Fitting a minibinder to phosphoribosyl-ATP pyrophosphohydrolase

This site on phosphoribosyl-ATP pyrophosphohydrolase from Alphaproteobacteria poses a problem of mixed chemistry. Nonpolar patches lie among charged side chains along a helix, with an acidic loop at one end and an arginine-rich loop at the other. A binder must cover that surface while compensating any polar groups it strips of water. The structures and binding effects described here all come from computation, not measurement.

Target sequence: MNNDTANVTLASLSDKIVRVSDIYAERFDIDRDDLWHLAKLAEELGELNAAFLSMSGRGRKRGRSEAEISVAVQSEVADLFAHLLLFAQHLDIDIVRALEKKWFAHFCAKEPNSAICNKENTP

Starting binder sequence: GEFEDYYDEYEDKLEEFKDLMKEAEEEARKSGKSTSEVLRESPEFYRLYQELAQLAAKLFQLYAESQ

Structure prediction before any mutation:
Amino acid sequence: MNNDTANVTLASLSDKIVRVSDIYAERFDIDRDDLWHLAKLAEELGELNAAFLSMSGRGRKRGRSEAEISVAVQSEVADLFAHLLLFAQHLDIDIVRALEKKWFAHFCAKEPNSAICNKENTP
Amino acid sequence: GEFEDYYDEYEDKLEEFKDLMKEAEEEARKSGKSTSEVLRESPEFYRLYQELAQLAAKLFQLYAESQ
Repeated sequence: MNNDTANVTLASLSDKIVRVSDIYAERFDIDRDDLWHLAKLAEELGELNAAFLSMSGRGRKRGRSEAEISVAVQSEVADLFAHLLLFAQHLDIDIVRALEKKWFAHFCAKEPNSAICNKENTP
Repeated sequence: GEFEDYYDEYEDKLEEFKDLMKEAEEEARKSGKSTSEVLRESPEFYRLYQELAQLAAKLFQLYAESQ
């Protein structure tokens, strides 16, 4: 049971991530324009790929334990997700509405009796 | 072996990409250019981006073959 995350919304998480990013950008004078965001996503995906391949037993472990590599994979997933949220905010994208249209509405058109299709309204 | 050689190359190119990003941020700061303008003017940025994508594809092809 993890009640500490019960009130976390995508919006509140995005806001915290944006505030942390704003602090670092001001401190280090970083210009976070379109290409910077896309390049950061490529960088973080690269880190995730390397960490996953290490965890799979094929890539180099570089002296790390299995537990340390597992933490690295978790960290890289979080890094990539955070940068997606930053880019979405940068472009003023409503991720929840986009997911509703692309994923949930499409699924519910095909599976209208599924429990996840109990949402009362689409926007 | 072949996989490990490509994996090592991937890690090396990833570090080069990370270093290039840091250098681009610093150059943008010093020159007053945007980060986008610095990266657009960097042939190395395009080369590294393409190399990372190609290496990732090769690594995942080899990974899938080993499953």

The 67-residue binder has three helices. The first runs the length of the site, the second meets the acidic loop, and the third lies against the target helix. Each variant mutates the working design, meaning the best binder so far.

The first variant changes Tyr10 to Phe, Phe17 to Glu and Phe45 to Lys. Tyr10 hydrogen-bonds to target Asn49, Phe17 touches target Ala39 and Glu43, and Phe45 meets target Leu35 and Ala39. Here the mutations sharply lower predicted binding, and no reliable bound structure emerges. Placing charges where rings lay is a plausible cause, though the lost hydroxyl may also matter.

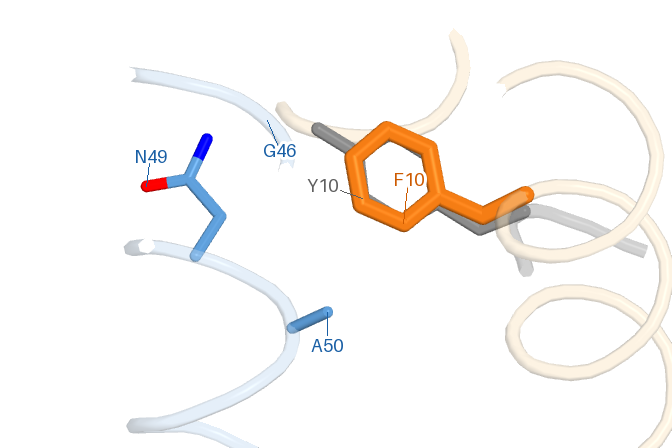
Tyr10 to Phe beside target Gly46, Asn49 and Ala50, with the old side chain gray, the new one orange and target residues blue. Dashes in these pictures mark polar contacts in a single prediction; the text counts only contacts that most of the models share.

Next, Glu25 to Asp is paired with Tyr63 to Arg. Glu25 hydrogen-bonds to target Trp36, while Tyr63, on the third helix, rests against target Phe52, Leu53, Ser56 and Arg58. With this pair, predicted affinity falls steeply. The binder cannot be placed with confidence, so shorter reach at position 25 and repulsion from target Arg58 remain only possible explanations.

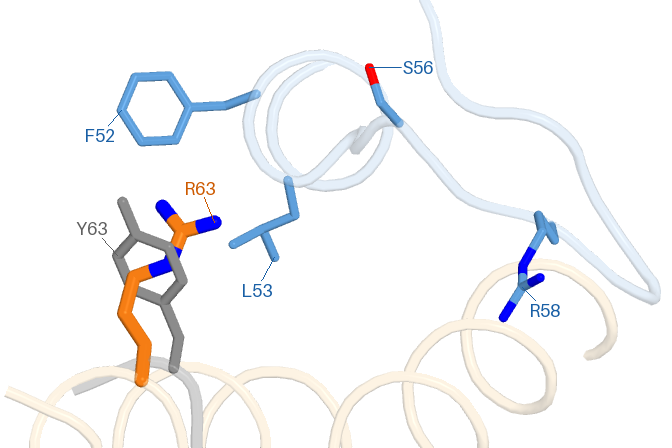
Tyr63 to Arg beside target Phe52, Leu53, Ser56 and Arg58.

Another variant combines Glu4 to Tyr, Asp8 to Asn and Leu59 to Ala. Glu4 touches target Arg60, Asp8 forms salt bridges with target Arg60 and Arg62, and Leu59 contacts target Leu53. When these enter the working design, modelled binding declines greatly, leaving no trustworthy complex. Removing acids near the basic loop and trimming a nonpolar contact could both contribute.

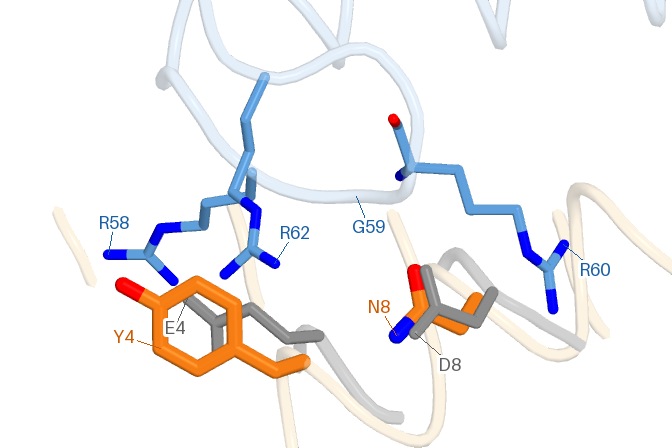
Asp8 to Asn and Glu4 to Tyr near target Arg58, Gly59, Arg60 and Arg62.

Tyr7 to Phe comes with Glu16 to Arg, both on the first helix. Tyr7 hydrogen-bonds to the backbone of target Ala50 and touches target Leu53, Gly59 and Arg60, whereas Glu16 has no lasting target contact. Here the pair raises predicted binding, and both mutations are carried forward. Phe7 nestles among target Ala50, Leu53, Ser54 and Gly59, and Arg16 finds no steady partner. Binder Glu4 gains a salt bridge to target Arg58 and binder Asp8 a backbone hydrogen bond with target Arg60, while the bridges to target Arg62 disappear. The ring may settle better without its hydroxyl, but Arg16 could also help by changing the overall charge.

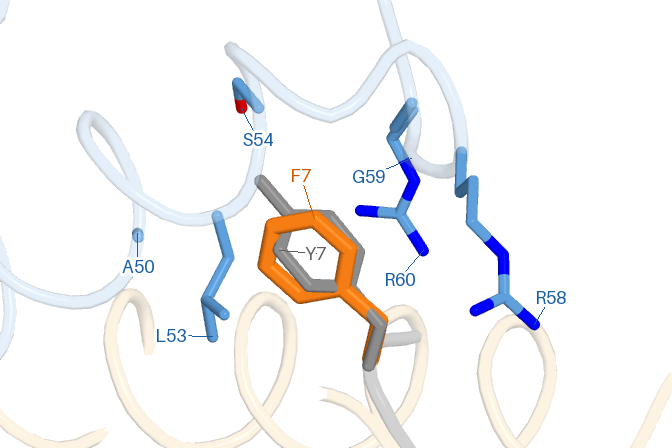
Tyr7 to Phe among target Ala50, Leu53, Ser54, Arg58, Gly59 and Arg60.

The next variant changes Leu14 to Ala, Phe17 to Met and Phe60 to Trp. Leu14 lies over target Gly46 and Glu47, Phe17 over target Glu43, and Phe60 against target Asn49 and Leu53. With these mutations, computed affinity falls sharply, and the binding arrangement becomes uncertain. Alanine may leave a gap over the glycine, or tryptophan may crowd its neighbours.

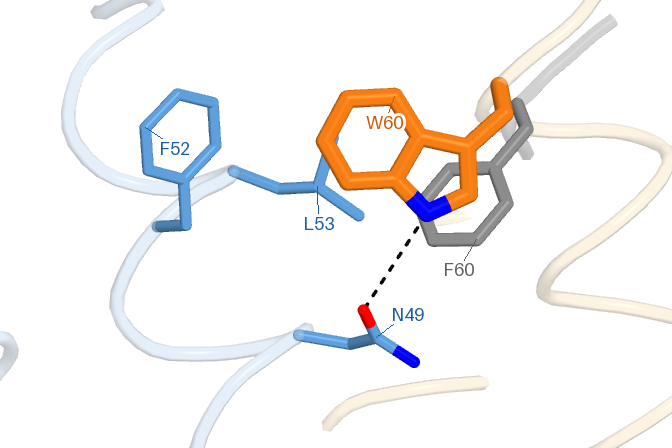
Phe60 to Trp beside target Asn49, Phe52 and Leu53.

Leu14 to Gln and Phe17 to Glu alter the same cover over target Glu43, Gly46 and Glu47. When they are introduced, predicted binding declines steeply. There is no dependable structure to inspect, but Glu17 would probably face a like charge in target Glu43, and glutamine is harder to bury than leucine.

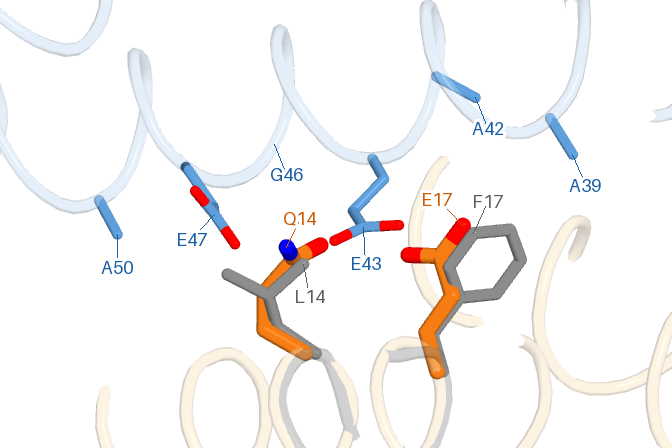
Leu14 to Gln and Phe17 to Glu along target Ala39, Ala42, Glu43, Gly46, Glu47 and Ala50.

Gln54 to Glu changes a third-helix residue with no persistent target contact. Here the mutation keeps predicted binding about steady, and it is not retained. Glu54 also stays clear of the target, which probably explains why its charge matters little.

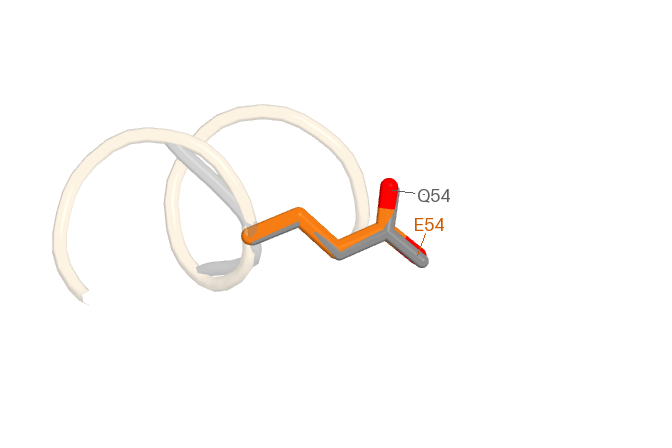
Gln54 to Glu, with no target residue near enough to draw.

Phe3 to Tyr is tried with Phe7 to Gln. Both rings touch target Leu53, with Phe3 also reaching target Arg58 and Phe7 target Ala50, Ser54 and Gly59. With this pair, expected affinity falls a long way. Tyr3 keeps the old contacts and adds a hydrogen bond to target Ser56. Gln7 bonds to the backbone of target Arg60 but leaves target Ala50, Leu53 and Ser54, and binder Glu4 loses target Arg58. The new hydrogen bonds apparently cannot repay the lost packing.

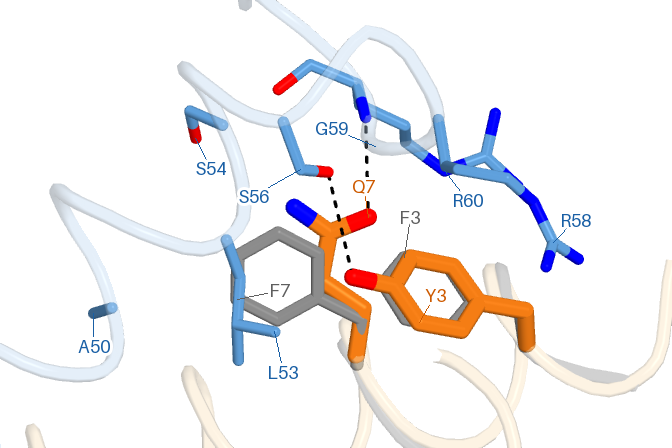
Phe7 to Gln and Phe3 to Tyr near target Ala50, Leu53, Ser56, Arg58 and Arg60.

Glu4 to Lys and Asp12 to Tyr replace acids that form salt bridges with target Arg58 and Arg60, respectively. When both enter the working design, modelled binding declines. Lys4 only grazes target Arg62, Tyr12 has no stable partner, and binder Phe3, Phe7 and Asp8 lose contacts with the loop. The arginines likely favor negative charge opposite them.

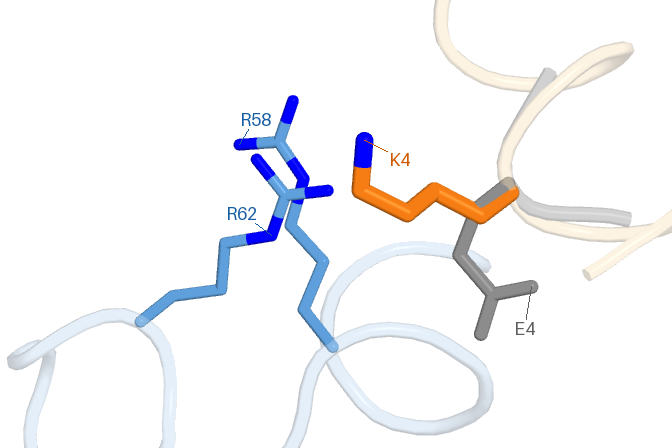
Glu4 to Lys near target Arg58 and Arg62.

Glu4 to Gln is then combined with Tyr63 to Val. Glu4 pairs with target Arg58, and Tyr63 now covers target Phe52 and Leu53. Here the mutations lower predicted binding. Gln4 merely brushes target Arg60 and Arg62, and Val63 scarcely reaches target Leu53. The missing charge, the missing ring or both could be responsible.

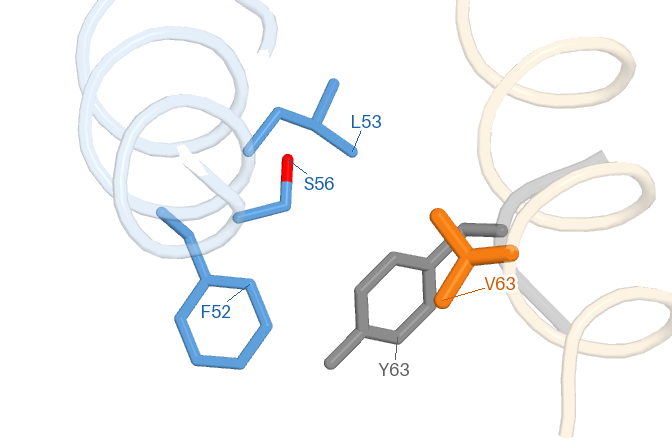
Tyr63 to Val beside target Phe52, Leu53 and Ser56.

Phe3 to His exchanges the ring lying against target Leu53 and Arg58. With this mutation alone, computed affinity falls sharply. His3 holds no steady contact, and binder Glu4, Phe7 and Asp8 each lose an interaction. This suggests that phenylalanine anchors the start of the first helix in a way that a smaller, more polar ring cannot.

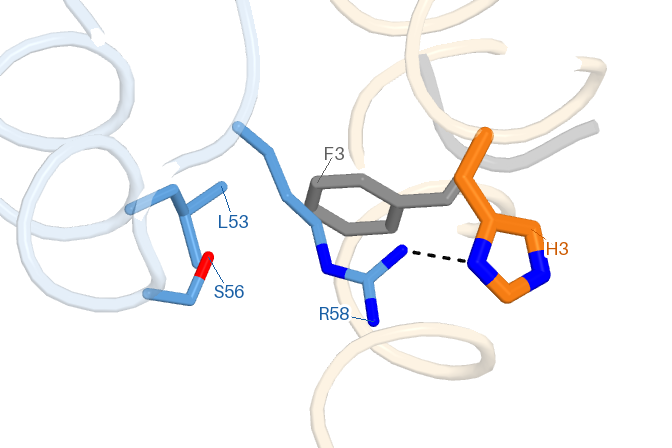
Phe3 to His beside target Leu53, Ser56 and Arg58.

Lys18 to Arg concerns a first-helix residue that leans on target Glu43 and forms a salt bridge with target Glu47. When it is introduced, predicted binding holds roughly steady, so Lys18 stays. Arg18 preserves both interactions, suggesting that either positive side chain serves.

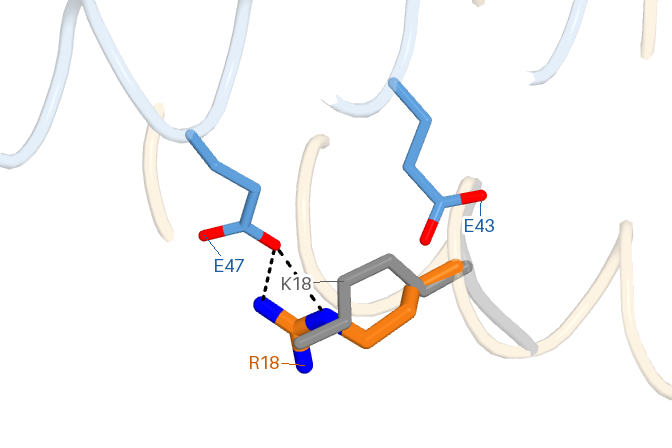
Lys18 to Arg opposite target Glu43 and Glu47.

Glu25 to Asp now appears alone. Glu25 lies against target Ile30 and Trp36, hydrogen-bonding to the latter. Here the mutation lowers modelled binding. Asp25 hardly reaches either residue and loses the hydrogen bond. Since the charge is unchanged, the extra methylene of glutamate probably supplies the necessary reach.

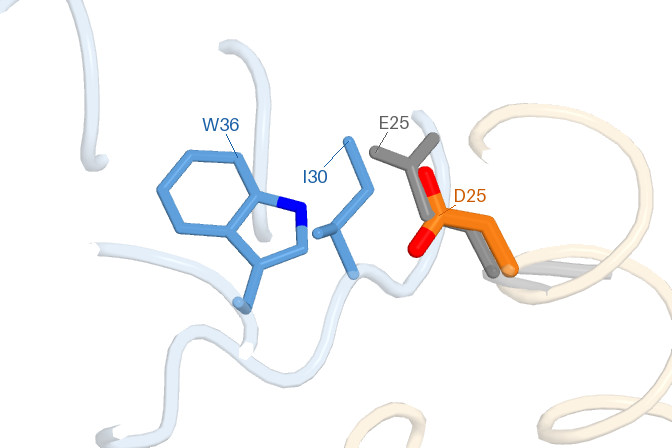
Glu25 to Asp beside target Ile30 and Trp36.

Another variant joins Arg40 to Leu, Tyr49 to Asp and Gln54 to Glu. Arg40, on the second helix, skims target Leu35, Tyr49 rests on target Ala42, and Gln54 has no regular partner. With these mutations, predicted affinity stays about where it was, and the working design is unchanged. Leu40 sits against target Leu35, while Asp49 nearly loses target Ala42, so a gain and a loss may cancel.

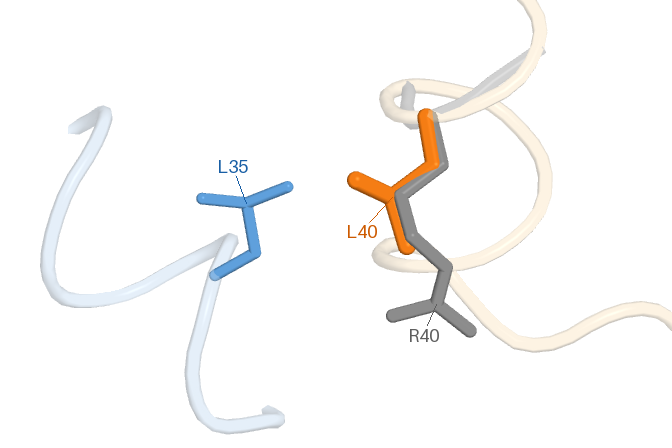
Arg40 to Leu beside target Leu35.

Arg40 to Leu is next tried by itself, again replacing a glancing contact with target Leu35. When it enters the working design, predicted binding improves, and the mutation is kept. Leu40 joins binder Leu39 against target Leu35, probably burying more nonpolar surface. Since Gln54 to Glu was about neutral alone, Tyr49 to Asp likely masked this benefit in the previous variant.

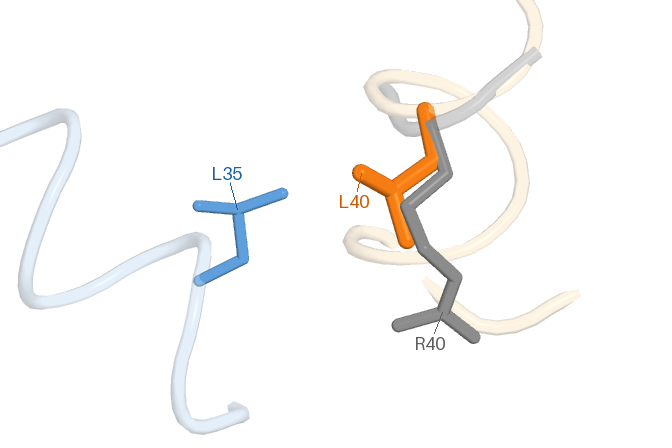
Arg40 to Leu, shown with target Leu35.

Lys22 to Arg, Ala24 to Val and Pro43 to Ala change binder residues that have no sustained target contact. Here the mutations raise predicted binding, and all are carried forward. The new side chains make no steady target contact either. Elsewhere, binder Ser34 loses its hydrogen bond to target Asp33, and binder Glu15 approaches the like charge of target Glu47. These contacts do not explain the gain, though an effect on the binder's own fold is possible.

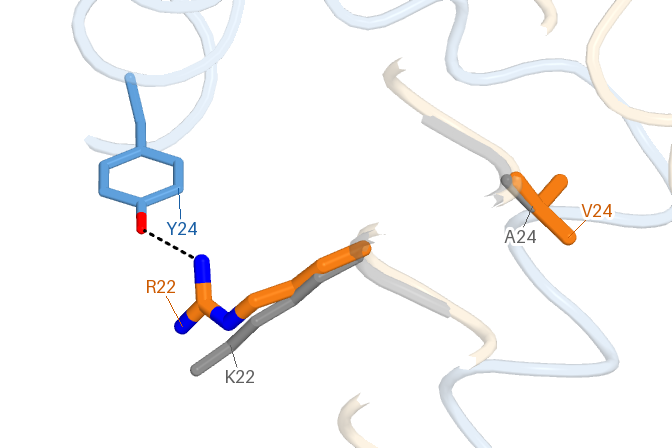
Binder Lys22 to Arg and Ala24 to Val, shown with target Tyr24.

The best design overall therefore carries Tyr7 to Phe, Glu16 to Arg, Lys22 to Arg, Ala24 to Val, Arg40 to Leu and Pro43 to Ala. It is predicted to bind far better than the starting binder, with a confidently modelled interface.

Final binder sequence: GEFEDYFDEYEDKLERFKDLMREVEEEARKSGKSTSEVLLESAEFYRLYQELAQLAAKLFQLYAESQ

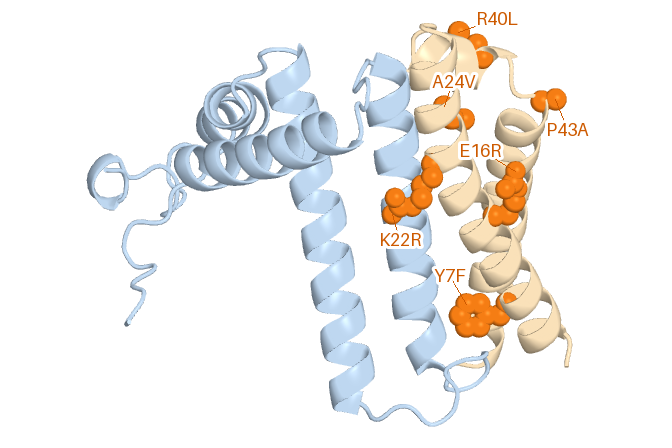
The final complex, with the target pale blue, the binder pale orange and side chains that differ from the start as orange spheres.

For this target, the predictions favor nonpolar cover at both ends of the site. Around target Leu53, that means phenylalanine at binder positions 3 and 7, supported by Leu59 and Tyr63. At target Leu35, it means leucine at binder position 40, beside Leu39. Between these ends, binder Tyr10, Leu14, Phe17, Phe45, Tyr49 and Phe60 line the target helix and seem best left as they are, although they were mutated only in combinations.

The predictions also favor polar partners matched in charge and length: acids at binder positions 4, 8 and 12 facing target Arg58 and Arg60, lysine or arginine at 18 facing target Glu47, and glutamate at 25 to reach target Trp36. They weigh against shortening that glutamate, removing acids from beside the basic loop, and replacing the interface rings with small, polar or charged side chains, even when a new hydrogen bond is on offer.